# Designing a minibinder against an acyl-CoA thioesterase

An exposed β-strand edge poses a particular chemical problem: a binder must satisfy its backbone hydrogen bonds while fitting side chains to the mixed polar and greasy surface alongside. Here the edge belongs to an acyl-CoA thioesterase from Gammaproteobacteria. The structures and effects that follow are all predictions, with no binding measurements behind them.

Target sequence: MTNEKPFCHLLRVRYGECDAQQVVFNSRYLDYVDVAVTEFTRALWGDYNELLKSGYDNQVVSAKVDWKASARFDDVLAIYVELQRLGNTSYTLGVDIRRRADQLALAEVSMTYVSLDARMMTKIPVPDEMRAALQKGAPGLVVDQAGVNQMGVK

Starting binder, 63 residues: GFRFENDAARMTIEAREVDGGLRFTATVEFLSDDPAERRRGRRDFLRMLRLFDRELAEALLAS

Structure prediction before any mutation:
């Protein structure tokens, strides 16, 4: 049992993601989720294209987004990803998006996926290896797309 | 709240009172197994969120 934070992806908000008042467009939060979840699953079981070649796929079947506060241009986002629920053929990832500087909660997102046979496009049980990886997660791992750790953060 | 459904997706935006302010929750369920229809559903959901951008920002700033 560990007290480490969940897997975390760091990214910096850019101009093109914001409105005229430098506030992030609400739809952009789903792009941030996609980026963070991609890196989370890469840490768990590798590249998506390799997963497809093995005959397995997954697809988003639902999402829920709760906005709590606004992100702004040049904020660094800390995006935490962890398992919320694991079913037979489905699983839900919780994504907690915070401003890194002060950990202010910005949004909470739940993404529900189904496990699929890639050729038949039919639901299959989550494979045992992937089930075990989801339960373990990647606590303590940080993927730093923002470069804040490279700037000599002590 | 706002609700919208077509063959590709069912979408909602709900508001609720939290600590004297408004908080918004959006949901989407993708209704088709066809990749093209799922892509359309995602695009429609994102478009809905953009229509709500001003209202949500105003609520968050007021709280």
């Amino acid at each position: 049992m560990t007290n480490e934070k969940p897997f975390c992806h760091l990214l910096r908000v850019r101009y093109g993601e914001c409105d005229a008042q430098q506030v992030v467009f609400n739809s952009r939060y789903l792009d941030y989720v996609d980026v963070a979840v991609t890196e989370f699953t890469r840490a768990l079981w590798g590249d998506y294209n390799e997963l497809l070649k093995s005959g397995y796929d997954n697809q988003v079947v639902s999402a829920k987004v709760d906005w709590k506060a606004s992100a702004r241009f040049d904020d660094v986002l800390a995006i935490y990803v962890e398992l919320q629920r694991l079913g037979n053929t489905s699983y839900t990832l919780g994504v907690d998006i915070r401003r890194r500087a002060d950990q202010l909660a910005l949004a909470e997102v739940s993404m529900t996926y189904v496990s699929l046979d890639a050729r038949m496009m039919t639901k299959i049980p989550v494979p045992d290896e992937m089930r075990a990886a989801l339960q373990k997660g990647a606590p303590g791992l940080v993927v730093d797309q923002a470069g804040v750790n490279q700037m000599g953060v002590k | 709240g706002f609700r919208f459904e077509n063959d590709a997706a069912r979408m909602t935006i709900e508001a609720r009172e939290v600590d004297g302010g408004l908080r918004f929750t959006a949901t989407v369920e993708f209704l088709s197994d066809d990749p093209a229809e799922r892509r359309r559903g995602r695009r429609d959901f994102l478009r809905m969120l953009r229509l709500f951008d001003r209202e949500l920002a105003e609520a968050l700033l007021a709280s």

The binder's third strand pairs with the target's strand from Val61 to Trp67, and its helix lies across target Asn26, Ser27 and Leu30. Each variant is made from the best design so far, called the parent. All substitutions are in the binder.

1. F24Q and L49V alter strand and helix together. Binder Phe24 pairs through its backbone with target Trp67, and Leu49 rests against target Ser27 and Trp67. The predicted change in binding is an increase, and this variant becomes the parent. Gln24 keeps the pairing, lies against Trp67 and hydrogen-bonds to target Asn26, while Val49 adds a contact with target Leu30. An added polar partner and a more compact helix side chain could each help, but their shares cannot be separated.

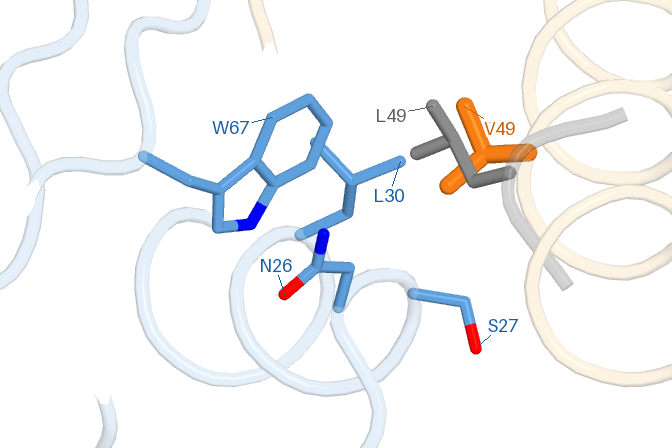
L49V among target Asn26, Ser27, Leu30 and Trp67, with the old side chain gray, the new one orange and target residues blue. In every panel, a dashed line is a polar contact in that particular model; the text counts only contacts that most of the models share.

2. F45Y adds a hydroxyl to the binder helix's Phe45, which leans on target Leu30. By the model's reckoning, the variant binds far more weakly than the parent. It cannot be placed reliably on the target, so its contacts are unknown. Plausibly, the hydroxyl must give up water in a greasy, crowded spot without finding a replacement partner.

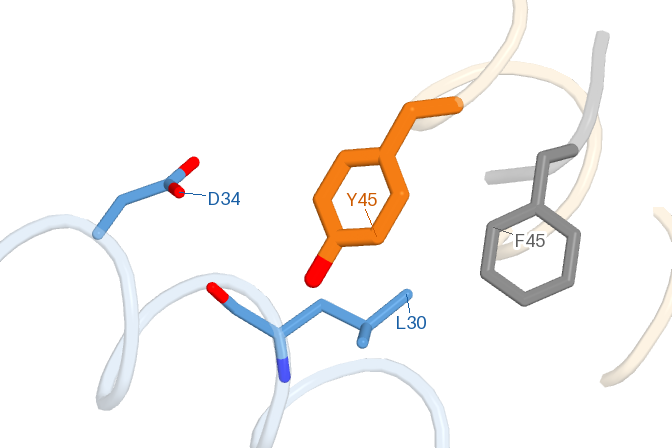
F45Y laid onto the parent's pose, near target Leu30 and Asp34.

3. V28R and R39L come next. Binder Val28 meets target Ala63 through both backbone and side chain, whereas Arg39 only grazes target Gln59 and Met121. Against the target, the variant is predicted to perform far worse than the parent, and no dependable complex emerges. A long, charged side chain within the paired strand is the likelier culprit, though R39L may contribute.

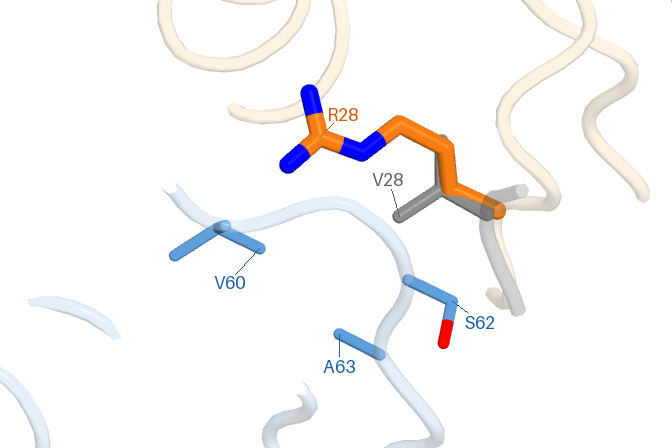
V28R laid onto the parent's pose, beside target Val60, Ser62 and Ala63.

4. R23K and A26I both fall on the pairing strand. Binder Arg23 lies against target Lys68, while Ala26 shares backbone hydrogen bonding with target Val65 and touches Trp67. Relative to the parent, predicted binding deteriorates sharply, and the binder's placement becomes uncertain. Lysine preserves the charge at 23, so suspicion falls mainly on isoleucine, which may need more room than the methyl group it replaces.

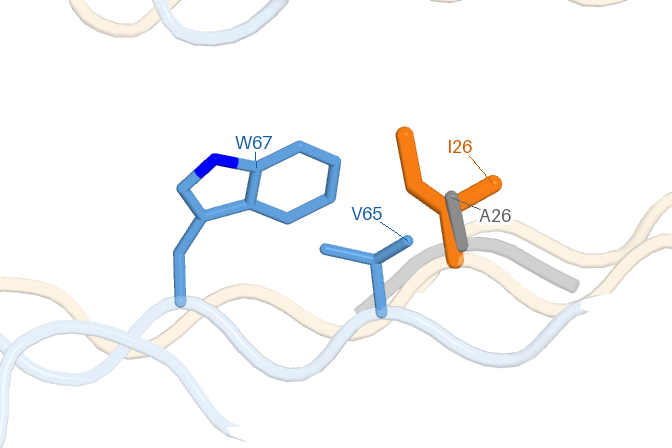
A26I beside target Val65 and Trp67.

5. A26V and R38W enlarge binder Ala26, next to target Val65 and Trp67, and replace Arg38, which hydrogen-bonds to target Gln59 and lies along Val61. This one is expected to bind the target much worse, and the model settles on no convincing arrangement. Crowding at 26 and an indole unable to mimic arginine's reach are both reasonable explanations.

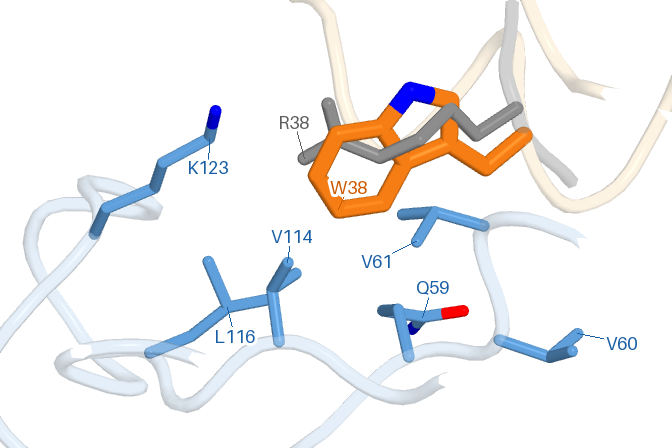
R38W amid target Gln59, Val60, Val61, Val114, Leu116 and Lys123.

6. R23E and A26K reverse the binder's charge beside target Lys68 and put a long amine where Ala26 touches target Trp67. The predicted change in binding is a large decrease, again without a trustworthy structure. Glutamate ought to suit a neighboring lysine, so I suspect that the size and charge of Lys26 outweigh any benefit, although neither substitution is isolated.

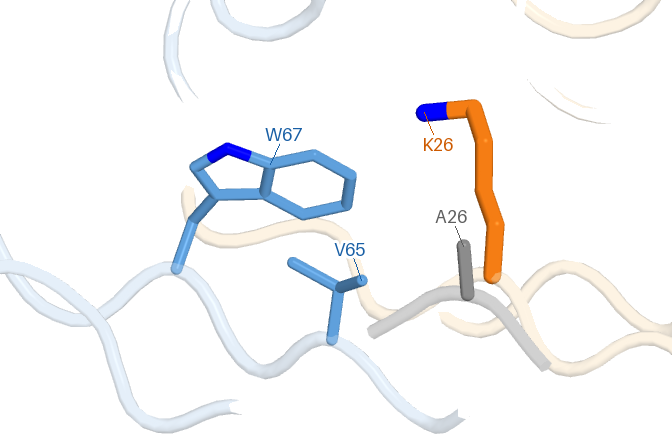
A26K laid onto the parent's pose, next to target Val65 and Trp67.

7. F30M replaces the binder ring that covers target Val60 and Val61, at a position paired with the Val61 backbone. The model reckons this a stronger binder, and it becomes the parent. Met30 preserves those contacts. Elsewhere, binder Asp33 forms a salt bridge with target Lys123, Arg42 reaches target Val60 and Phe45 reaches target Val65, while Arg38 leaves Val61. A flexible hydrophobic chain may let the surroundings settle better than the rigid ring does.

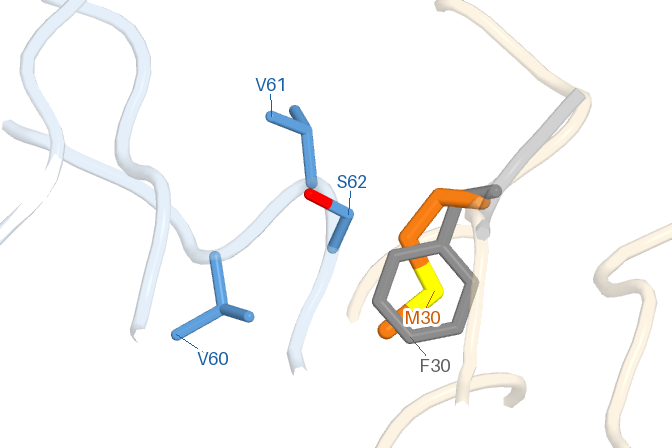
F30M against target Val60, Val61 and Ser62.

8. V49T and L56T put hydroxyls on the binder helix. Val49 now sits among target Asn26, Ser27, Leu30 and Trp67; Leu56 has no persistent target contact. Predicted performance is on par with the parent, which is retained. Thr49 keeps those neighbors except Asn26, and Thr56 remains unengaged. Binder Arg54 gains a salt bridge to target Asp19, while Asp53 loses its hydrogen bonding to target Ser27. Threonine's valine-like shape probably suffices in this partly polar spot.

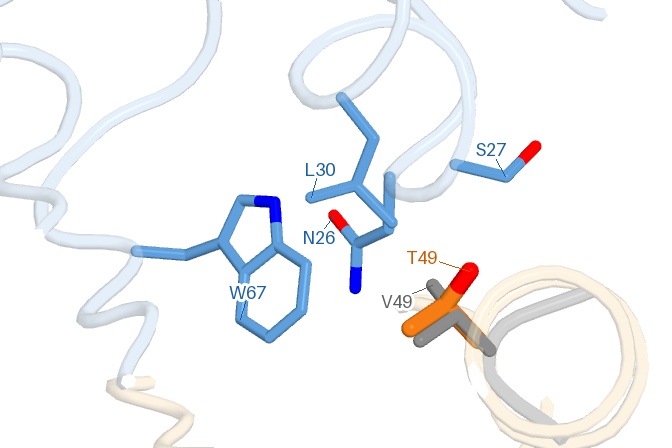
V49T among target Asn26, Ser27, Leu30 and Trp67.

9. R42W and A57R also change the helix. Binder Arg42 forms a salt bridge with target Asp34 and touches Val60, while Ala57 makes no lasting contact. Relative to the parent, predicted binding improves, and both substitutions are carried forward. Trp42 gives up the salt bridge but covers target Val60, Ala63 and Met111. Arg57 pairs with target Asp19, hydrogen-bonds to the Val24 backbone and lies against Phe25. Together they seem to outweigh the losses, which include binder Asp33's link to target Lys123, though neither can be credited alone.

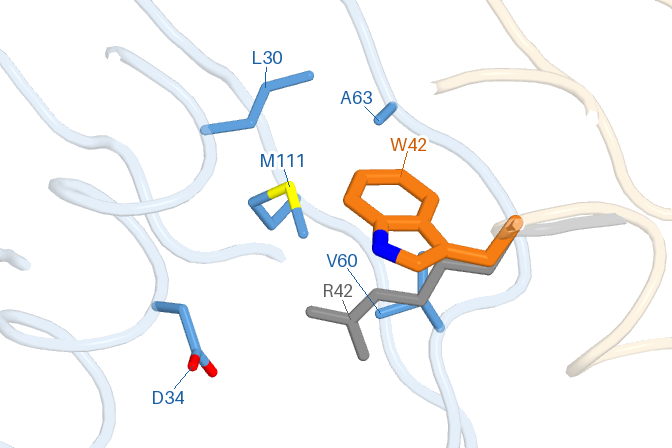
R42W with target Leu30, Asp34, Val60, Ala63 and Met111.

10. D19N neutralizes the binder's own Asp19, a loop residue with no regular target contact. The variant is expected to bind about the same, so the parent stays. Asn19 is equally unengaged, and a new hydrogen bond from binder Arg23 to the target's Lys68 backbone brings no evident gain. This charge probably lies too far from the interface to matter.

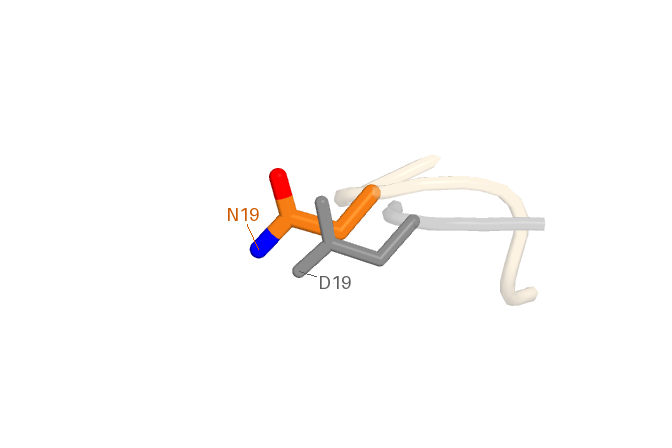
D19N, with no target residue near enough to be drawn.

11. T25S and A26V change adjacent strand residues. Binder Thr25 hydrogen-bonds to target Asp66, and Ala26 pairs with target Val65 beside Trp67. The predicted change in binding is a decrease. Ser25 keeps the hydrogen bond, and Val26 adds side-chain contact with Val65. However, binder Val49 loses target Asn26, and Arg57 loses its bond to the target's Val24 backbone, suggesting that extra bulk under the strand shifts the helix.

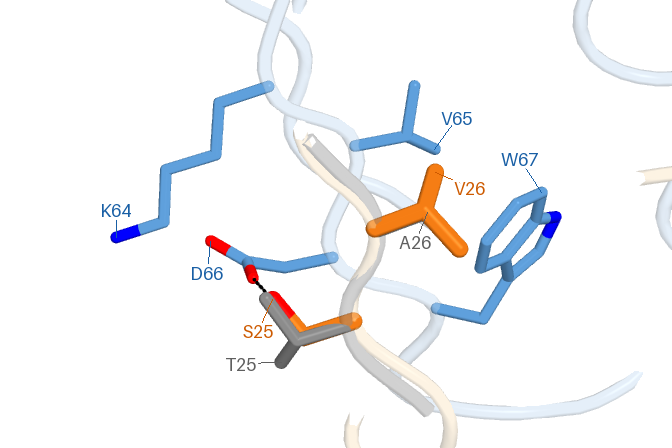
A26V and T25S along target Lys64, Val65, Asp66 and Trp67.

12. R23S and M30I affect opposite ends of the pairing strand, where binder Arg23 touches target Lys68 and Met30 meets target Val61. By the model's reckoning, this is a weaker binder than the parent. Ser23 leaves Lys68 and merely brushes target Trp67. Ile30 keeps the Val61 contacts, but binder Arg38 loses Val61 and Phe45 loses target Leu30. Either the shortened side chain at 23 or the stiffer, branched one at 30 could be responsible.

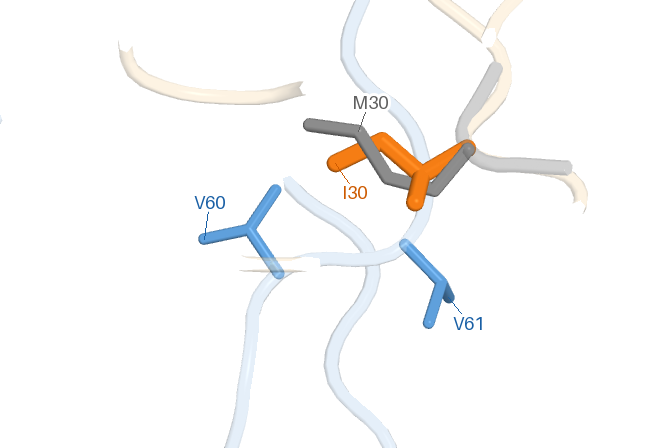
M30I beside target Val60 and Val61.

13. V28A trims the binder side chain that rests on target Ala63. The variant is predicted to perform worse than the parent. The backbone hydrogen bonding survives, but the side-chain contact disappears, and binder Arg38 slips off target Val61. Alanine probably leaves a gap, and it also favors strand conformations less than valine does.

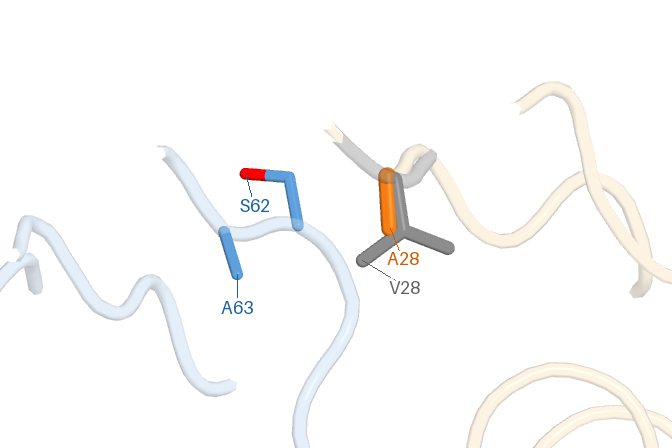
V28A opposite target Ser62 and Ala63.

14. F2Y and V28I combine a change at binder Phe2, which has no sustained target contact, with a slight enlargement of Val28 against target Ala63. Predicted binding persists essentially unchanged, and the parent is kept. Tyr2 stays off the interface, while Ile28 reproduces valine's backbone and side-chain contacts. The position appears to accept an extra carbon without profiting from it.

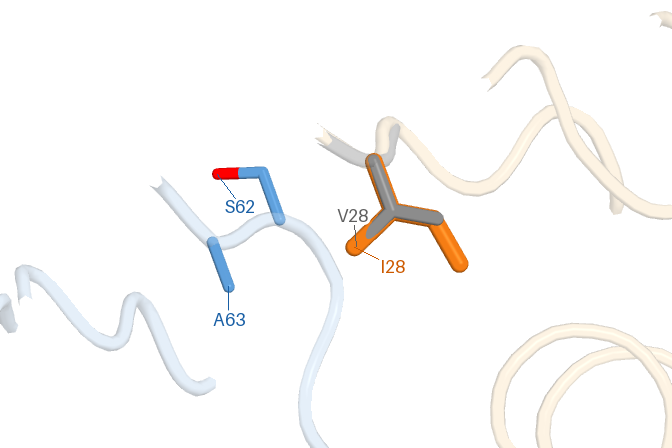
V28I opposite target Ser62 and Ala63.

15. T25S, now alone, removes a methyl from binder Thr25, the hydrogen-bond partner of target Asp66. This one is expected to bind about as well as the parent, which it does not replace. Ser25 only skims target Val65, Asp66 and Trp67, and the hydrogen bond is gone. That bond seems to be worth little, perhaps because water competes for it, which points to A26V as the liability in variant 11.

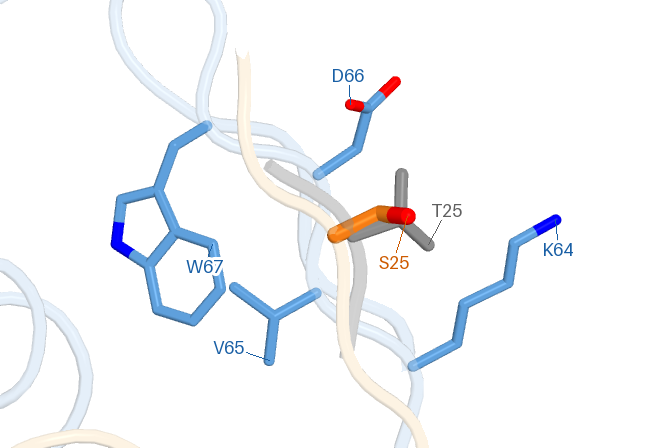
T25S near target Lys64, Val65, Asp66 and Trp67.

16. T27S and V28I modify binder Thr27, which lies against target Lys64, and Val28, against target Ala63. No appreciable change in binding is predicted, so the parent stands. Ile28 holds its contacts, while Ser27 of the binder retains only a glancing touch. Binder Thr25 also loses its hydrogen bond to target Asp66, and Arg57 gains one to the target's Val23 backbone. The threonine side chains on this face of the strand appear to contribute little.

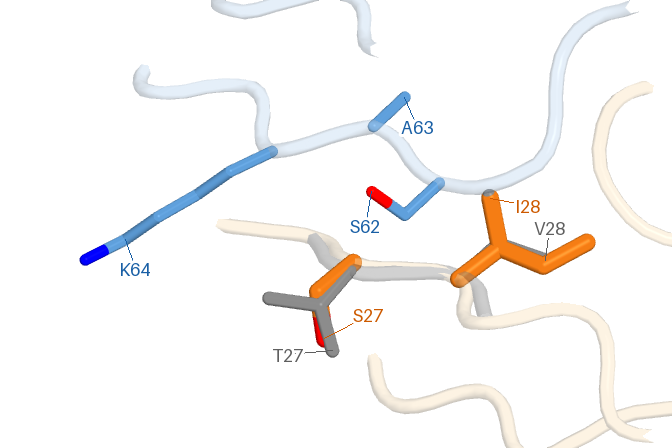
V28I and T27S beside target Ser62, Ala63 and Lys64.

17. R38E and R50W replace binder Arg38, which engages target Gln59 and Val61, and Arg50, which just reaches target Ser27. The model reckons the variant a weaker binder than the parent. Glu38 still touches Gln59 but loses the hydrogen bond and the Val61 contact, and binder Pro35 loses its backbone bond to Gln59. Trp50 finds little to hold. The weakened attachment around Gln59 is the likelier cause, though R50W cannot be excluded.

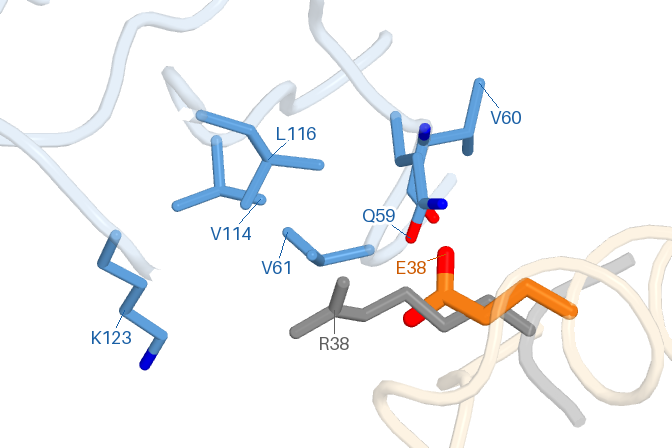
R38E amid target Gln59, Val60, Val61, Val114, Leu116 and Lys123.

18. A26V, by itself, enlarges binder Ala26 where it pairs with target Val65 and touches Trp67. The variant is predicted to perform worse than the parent. Val26 keeps the pairing and adds side-chain contact with Val65, yet binder Phe45 loses target Leu30, Val49 trades target Asn26 for Leu30, and Arg57 loses its bond to the target's Val24 backbone. Valine probably acts as a wedge, consistent with the poor predictions for every variant with a larger residue here.

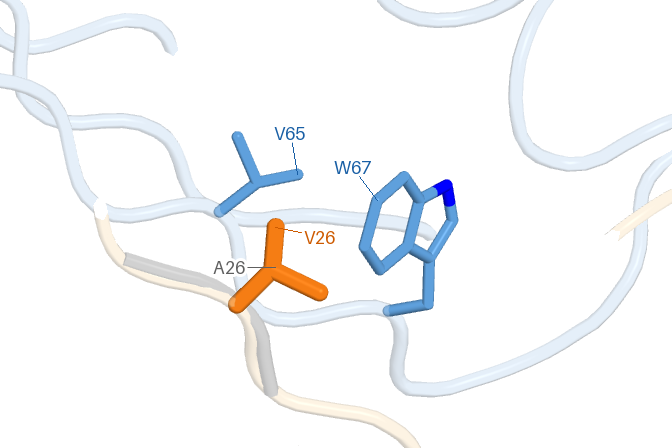
A26V beside target Val65 and Trp67.

19. M30Q and F45Y add polarity where binder Met30 meets target Val61 and Phe45 meets target Leu30. Relative to the parent, predicted binding deteriorates greatly. Both contacts remain, and Gln30 adds a hydrogen bond to the target's Val60 backbone, but binder Arg38, Val49 and Arg57 each lose contacts. F45Y was severely unfavorable alone in an earlier parent and may explain much of this; the effect of M30Q is unresolved.

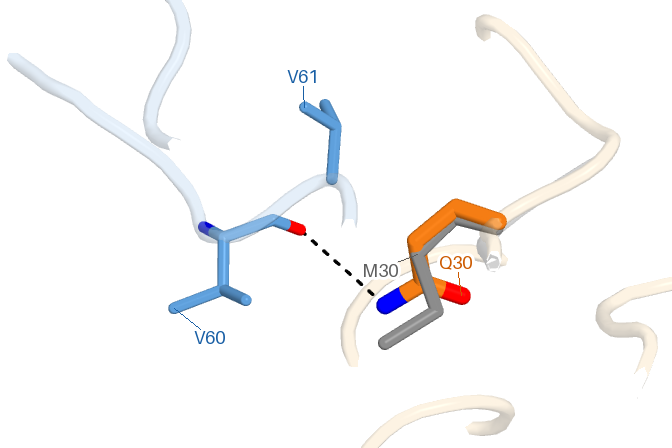
M30Q beside target Val60 and Val61.

The best design overall is variant 9, carrying F24Q, F30M, R42W, L49V and A57R. It is predicted to bind far better than the starting design, with a confidently modelled interface.

Final binder: GFRFENDAARMTIEAREVDGGLRQTATVEMLSDDPAERRRGWRDFLRMVRLFDRELREALLAS

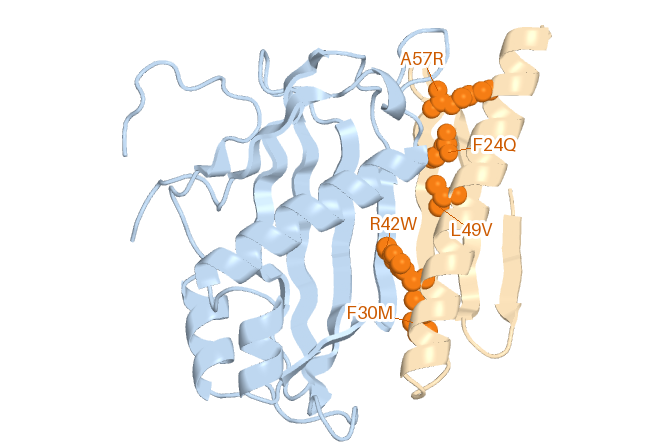
The final complex, with the target pale blue, the binder pale orange and side chains that differ from the start as orange spheres.

For this target, the predictions favor a strand whose positions 24, 26, 28 and 30 pair with target Trp67, Val65, Ala63 and Val61. Side-chain size matters along that edge: alanine at 26, valine or isoleucine at 28, and methionine in preference to phenylalanine at 30. Gln24 can additionally reach target Asn26, while 25 and 27 tolerate serine or threonine.

On the helix, they favor a hydrophobic middle with polar ends. Binder Phe45 and Leu46 cover target Leu30, Trp42 spans target Val60, Ala63 and Met111, and a compact valine or threonine fits at 49. At one end, binder Arg38 holds target Gln59; at the other, Asp53 meets target Asn26 and Arg57 meets target Asp19. The support for Gln24, Arg38, Trp42, Val49 and Arg57 comes only from paired substitutions.

The clearest predicted liabilities are extra bulk at 26, trimming 28 to alanine and a hydroxyl on the ring at 45. Less certainly, the predictions also argue against arginine at 28 and glutamate or tryptophan at 38. A new local contact is no guarantee of a gain if the rest of the interface must shift to accommodate it.